Q: The target is a DUF192 domain-containing protein from an Alphaproteobacteria bacterium: MSTLLALLLSMPALASDRTTVEIRRADKSVASFKAELATDPDSRARGLMFRKKLASNAGMLFVYDEPGRRAFWMKNTLIPLDMLFFNQKGELVYIHSEATPEDLTPLGPNRNDICAILEIAGGQAARQKIKVGDRLVVENGNACLP

The starting minibinder has 78 residues: QAMGNLSKEELLEYLGLIYKKLALKNKKNKKSKEKVRKEFEEKMKKIEELFGSDVFEDPEFQKKLDEILAEIEKEVNQ

Where do they meet?

A: The binder's first three residues lie between target segments R44 to M49 and A71 to W73. Binder helix 1 faces target W73 and L104, while helix 2 faces R69, A71 and the loop around P106. All structures and binding effects here are predictions, not measurements.

Q: Each candidate is compared with the parent sequence, the best design so far. The first has Q1R and L50A. Binder Q1 nestles against target R46 to M49 and hydrogen-bonds to L48, W73, T77 and E119. L50, in helix 2, touches target P106 and G108. What happens?

A: It ranks worse. No reliable pose emerges, so the contacts cannot show which substitution is responsible.

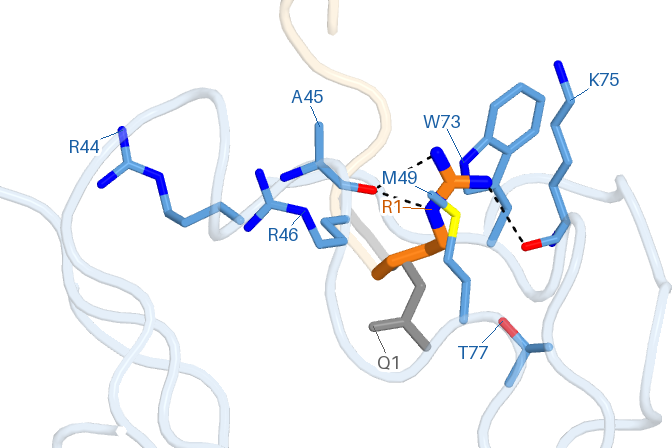
Q1R, with the old side chain gray, the new one orange, and target residues including M49, W73 and T77 blue. The close-ups each come from a single predicted structure, whose polar contacts are dashed; the text follows the consensus of the predictions, so the two can differ.

Q: What about Q1K in that same niche, with K21H in helix 1, where the lysine grazes target E102?

A: This scores below the parent sequence, again with an uncertain pose. A long, positive side chain may be unable to replace glutamine's amide, which both donates and accepts hydrogen bonds, but neither candidate isolates position 1.

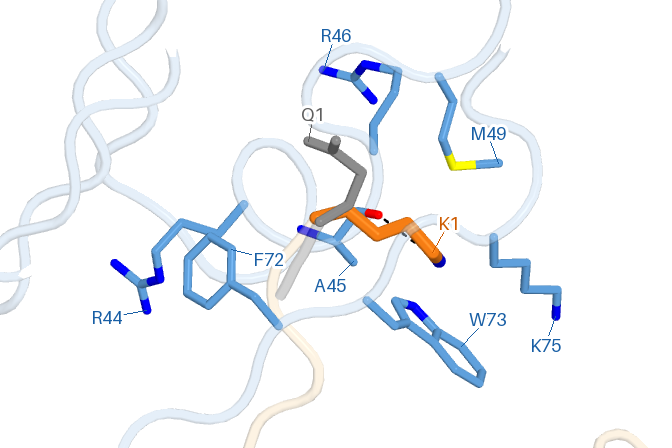
Q1K near target R46, M49 and W73.

Q: K28G changes a helix 1 lysine with no lasting target contact. How does it compare?

A: It ranks about level, and the parent sequence stays. Glycine makes no stable contact either, as expected away from the interface.

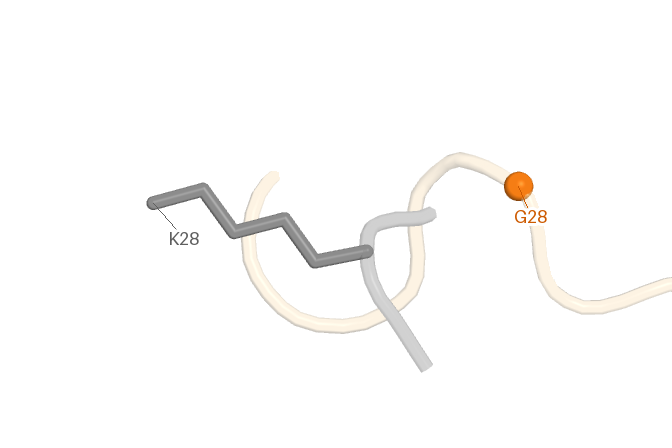
K28G, with the old binder overlaid on the new pose and no target residue close enough to draw.

Q: And A2E with Y14N? Binder A2 touches target R44 and F72, with a backbone hydrogen bond to R44. Y14, in helix 1, rests on target W73, L104 and P106 and bonds to the L104 backbone.

A: The pair is predicted to improve binding and is carried forward. E2 keeps alanine's contacts, adding a salt bridge to target R44 and a hydrogen bond to Y64. N14 only skims target W73 and L104, while binder L17 now reaches target L104 and binder F51 reaches target P106. Glutamate's polar contacts are a plausible cause, though this candidate cannot separate the substitutions.

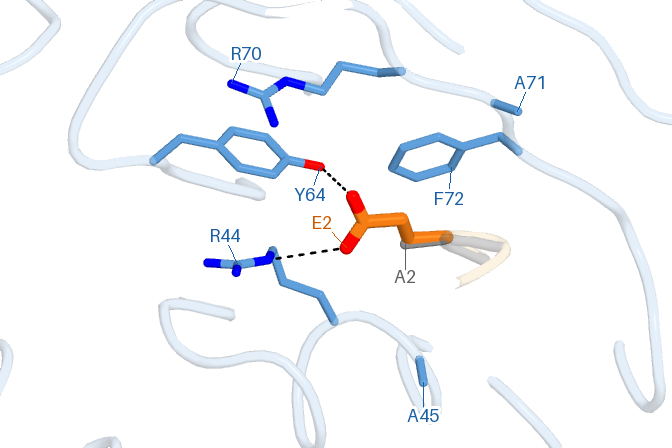
A2E among target R44, Y64 and F72.

Q: How do I18S and L50Q fare? I18, in helix 1, lies against target L104 and T105, and binder L50 now covers target A71 and P106 to G108.

A: They rank worse. S18 hydrogen-bonds to target T105, Q50 bonds to target R69, Y94 and G108, and binder K43 gains a salt bridge to target D103 and a bond to T105. These polar links probably fail to repay the lost hydrophobic packing, since polar groups must shed water to form them.

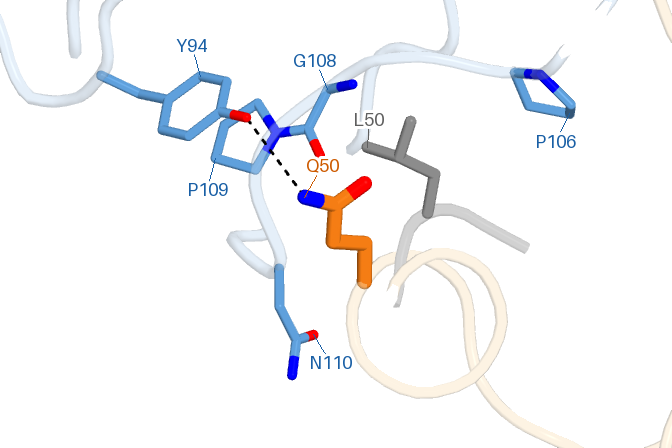
L50Q near target Y94, G108 and N110, with the old binder overlaid on the new pose.

Q: What does K43V do? This helix 2 lysine only brushes target T105.

A: It scores far above the parent sequence and is kept. V43 settles against target T105. Nearby, binder K46 gains contact with target P106 and a hydrogen bond to the G108 backbone, and binder E49 meets target N110, although F51 leaves target P106. A compact, nonpolar side chain seems to seat the helix better against this loop.

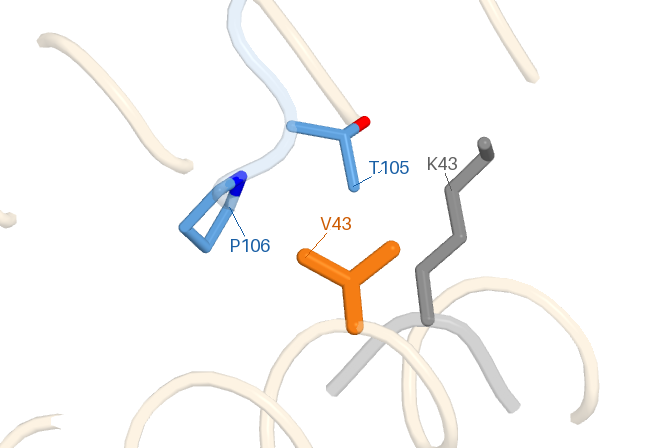
K43V beside target T105 and P106.

Q: And E2R, replacing the glutamate that pairs with target R44 and bonds to Y64?

A: It is predicted to impair binding severely. R2 retains the backbone bond and contact with target R44 and F72, but loses the salt bridge and the Y64 bond. Placing a positive charge beside R44 probably adds repulsion.

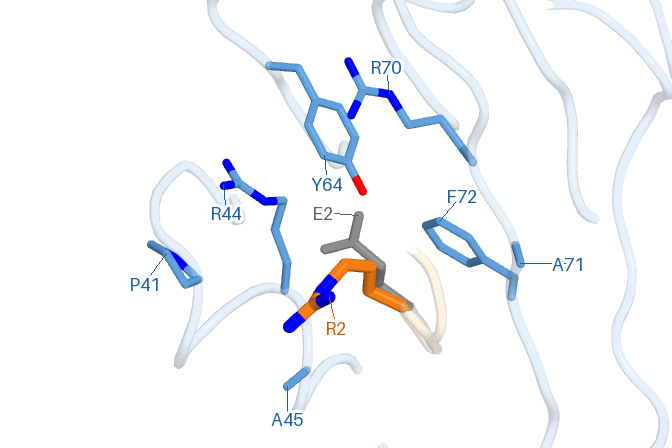
E2R near target R44, Y64 and F72.

Q: Suppose that glutamate changes through E2Y, together with E49Q. E49, in helix 2, touches target N110 and bonds through its backbone to R69.

A: That candidate ranks far worse. Q49 preserves those contacts. Y2 lies against target R44, Y64 and F72 and hydrogen-bonds to R70, but lacks the salt bridge and the Y64 bond. That loss may explain the result, though position 49 also loses its charge.

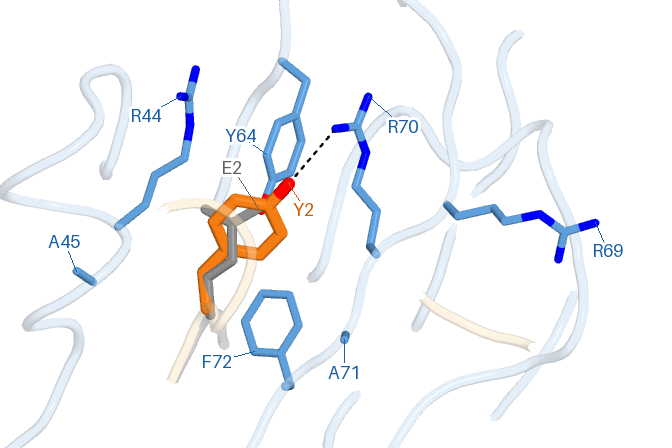
E2Y among target R44, Y64, R70 and F72.

Q: What about E2A alone, returning the partner of target R44 and Y64 to alanine?

A: It scores below the parent sequence. Alanine keeps the backbone bond and still touches target R44 and F72. This isolates the value of the glutamate side chain, which likely comes from its salt bridge and hydrogen bond.

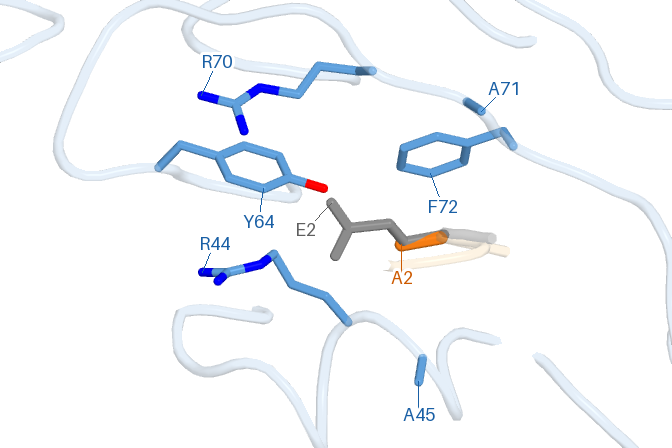
E2A beside target R44, Y64 and F72.

Q: And E2M at that site, with F51I in helix 2, where phenylalanine rests on target A71?

A: Predicted binding is greatly impaired. M2 touches target R44, Y64 and F72 without glutamate's side-chain bonds, and I51 hardly reaches target R69 and A71. Filling the space at position 2 appears insufficient, though either substitution could contribute.

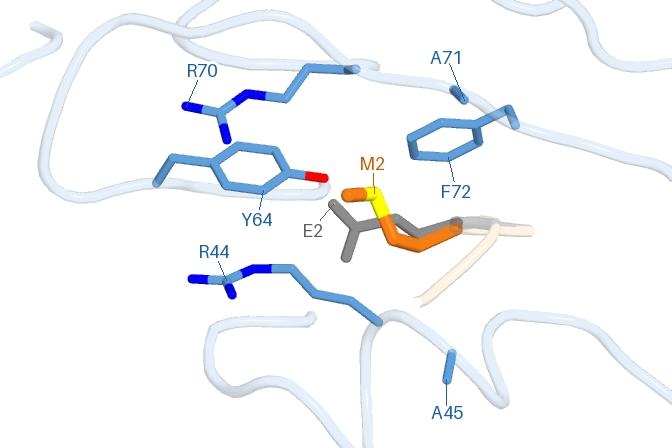
E2M against target R44, Y64 and F72.

Q: How about N14V with E49L? Binder N14 currently touches target L104, and E49 contacts target R69 and N110.

A: The ranking is essentially unchanged, and neither is adopted. V14 leans on target W73, while L49 keeps target N110 but loses the backbone bond to R69. That bond and the negative charge may be dispensable, unless the substitutions offset each other.

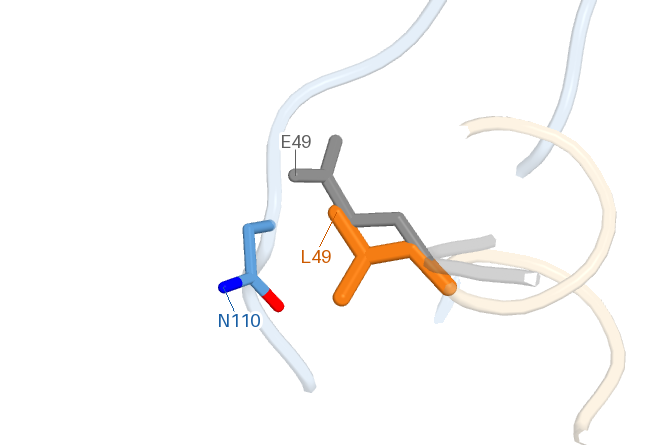
E49L beside target N110.

Q: I47A changes a helix 2 residue lying on target P106. What follows?

A: It scores about even with the parent sequence, which stays. A47 scarcely reaches P106, but binder F51 now touches that proline, and binder N14 gains contact with target W73 and a bond to the L104 backbone. These gains may compensate.

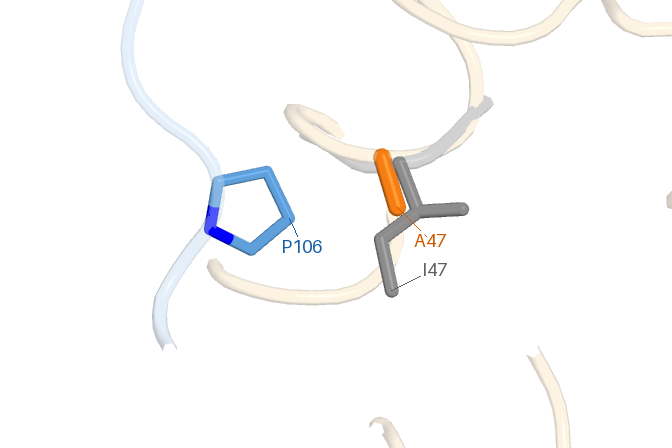
I47A beside target P106.

Q: And its neighbor, K46P? The lysine lies along target P106 and bonds to the G108 backbone.

A: This ranks far worse. P46 has no persistent target contact. Proline cannot donate that hydrogen bond, and it may also distort helix 2.

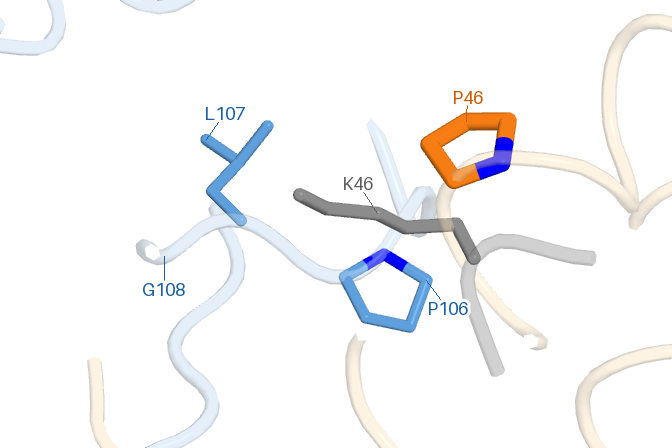
K46P near target P106, L107 and G108.

Q: What happens with E2I and F51W, at the positions facing target R44 and Y64, and target A71, respectively?

A: The candidate scores far below the parent sequence. Its placement is too uncertain for contacts to explain why, though isoleucine cannot form a salt bridge.

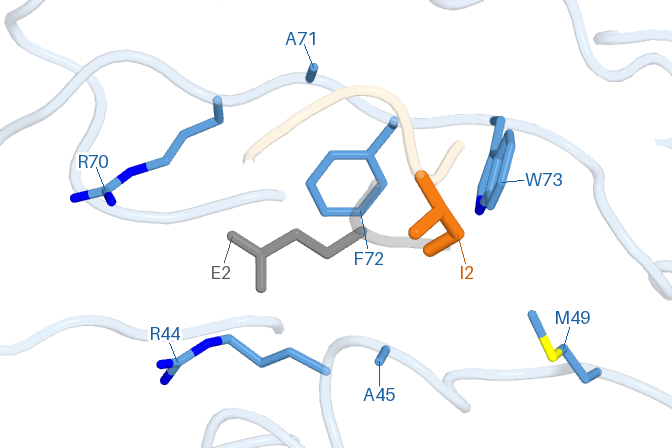
E2I near target R44 and F72, with the variant overlaid on the earlier design's pose.

Q: What about E49Q with L50N? Binder E49 meets target R69 and N110, and L50 covers target A71, P106 and G108.

A: Together they are predicted to impair binding sharply. Both new residues make only glancing contacts, and binder K46 loses its hold on target P106 and G108. As with the L50Q candidate, a polar amide may be a poor replacement for leucine, although position 50 is not changed alone.

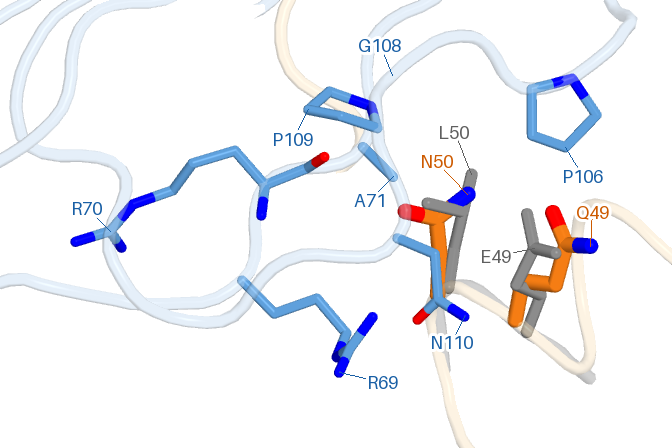
L50N and E49Q near target R69, P106, G108 and N110.

Q: And E49K alone, at that position beside target R69 and N110?

A: It ranks far worse. K49 only grazes those residues, the backbone bond disappears, and binder K46 again loses target P106 and G108. Since leucine was tolerated here alongside N14V, repulsion between lysine and target R69 is a reasonable inference.

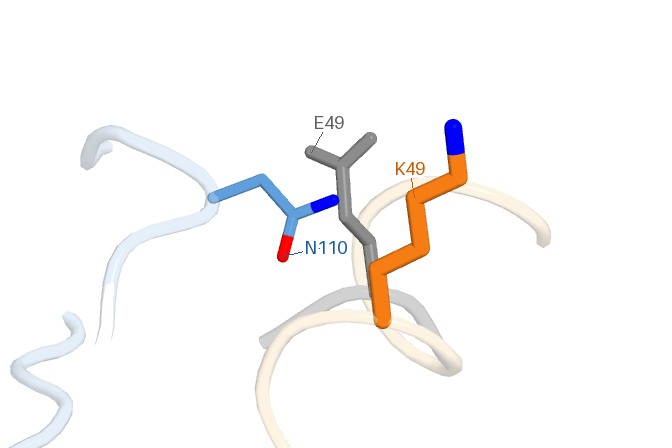
E49K beside target N110.

Q: How do M3S and F51I compare? Binder M3 touches target A71, F72, W73 and P106, with a backbone bond to A71. Binder F51 also rests on A71.

A: They score far below the parent sequence. S3 still bonds to target A71 and touches W73, but loses F72 and P106, and I51 merely skims that proline. Binder Q1 loses its bond to target E119, and binder L17 and I18 leave target L104. Methionine may brace both the N terminus and helix 1, but F51I could share the blame.

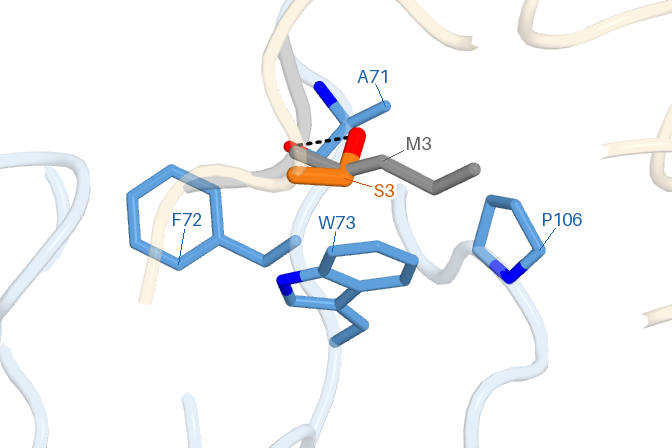
M3S among target A71, F72, W73 and P106.

Q: What about N14L with K21Q in helix 1? N14 touches target L104, and K21 now brushes target D103.

A: This candidate ranks better and becomes the parent sequence. L14 contacts both target W73 and L104. Q21 lies against L104 and hydrogen-bonds to the target backbone at E102 and L104. Leucine plausibly suits the hydrophobic patch and glutamine the exposed backbone, but their contributions cannot be separated.

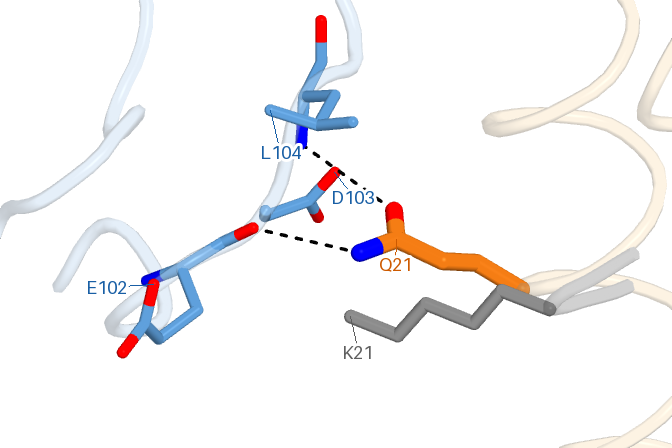
K21Q beside target E102, D103 and L104.

Q: And K46Y with E49D? Binder K46 holds target P106 and G108, while E49 contacts target R69 and N110.

A: The pair is predicted to impair binding. Y46 lies on target P106 and G108 and bonds to the L107 and G108 backbone, but D49 hardly reaches target R69 or N110. Binder M3, L50 and F51 lose target F72, P106 and A71, respectively. Those scattered losses may outweigh tyrosine's local gains.

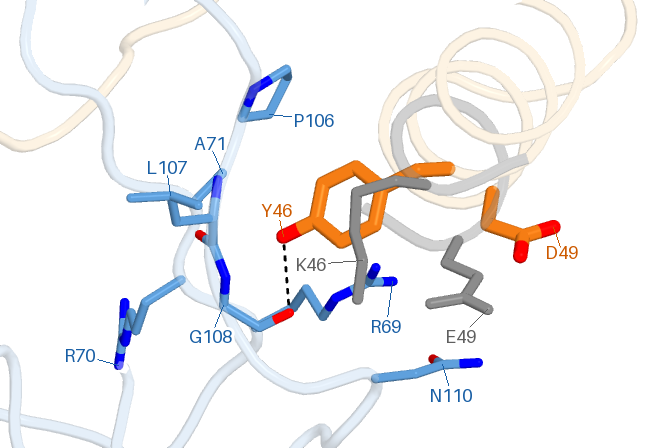
K46Y and E49D near target R69, P106, L107, G108 and N110.

Q: Which design ranks best overall?

A: The one carrying A2E, Y14L (by way of N14), K21Q and K43V. It scores far above the start, with a confidently predicted interface: QEMGNLSKEELLELLGLIYKQLALKNKKNKKSKEKVRKEFEEVMKKIEELFGSDVFEDPEFQKKLDEILAEIEKEVNQ

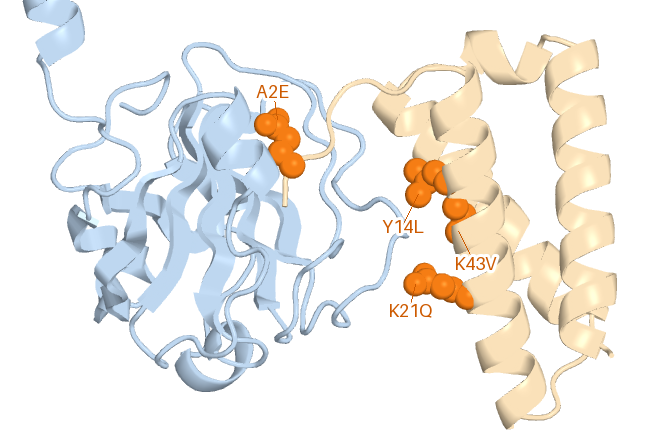
The final complex, with the target pale blue, the binder pale orange and side chains that differ from the start as orange spheres.

Q: What does this target want from a binder?

A: The predictions favor an N terminus with glutamine at position 1 for hydrogen bonding, glutamate at 2 for target R44 and Y64, and methionine at 3 against target F72, W73 and P106. Of these, only glutamate's value is isolated.

In helix 1, they favor hydrophobic side chains at 14, 17 and 18 around target L104, with glutamine at 21 bonding to the neighboring target backbone. In helix 2, they favor a compact valine at 43 by target T105, lysine at 46 reaching target G108, and nonpolar L50 and F51 near target A71. Binder position 47 tolerates alanine.

They disfavor positive charge at binder positions 2 and 49, and possibly 1, as well as proline at 46. Candidates that make positions 3, 18 or 50 polar also rank worse, even when new hydrogen bonds appear.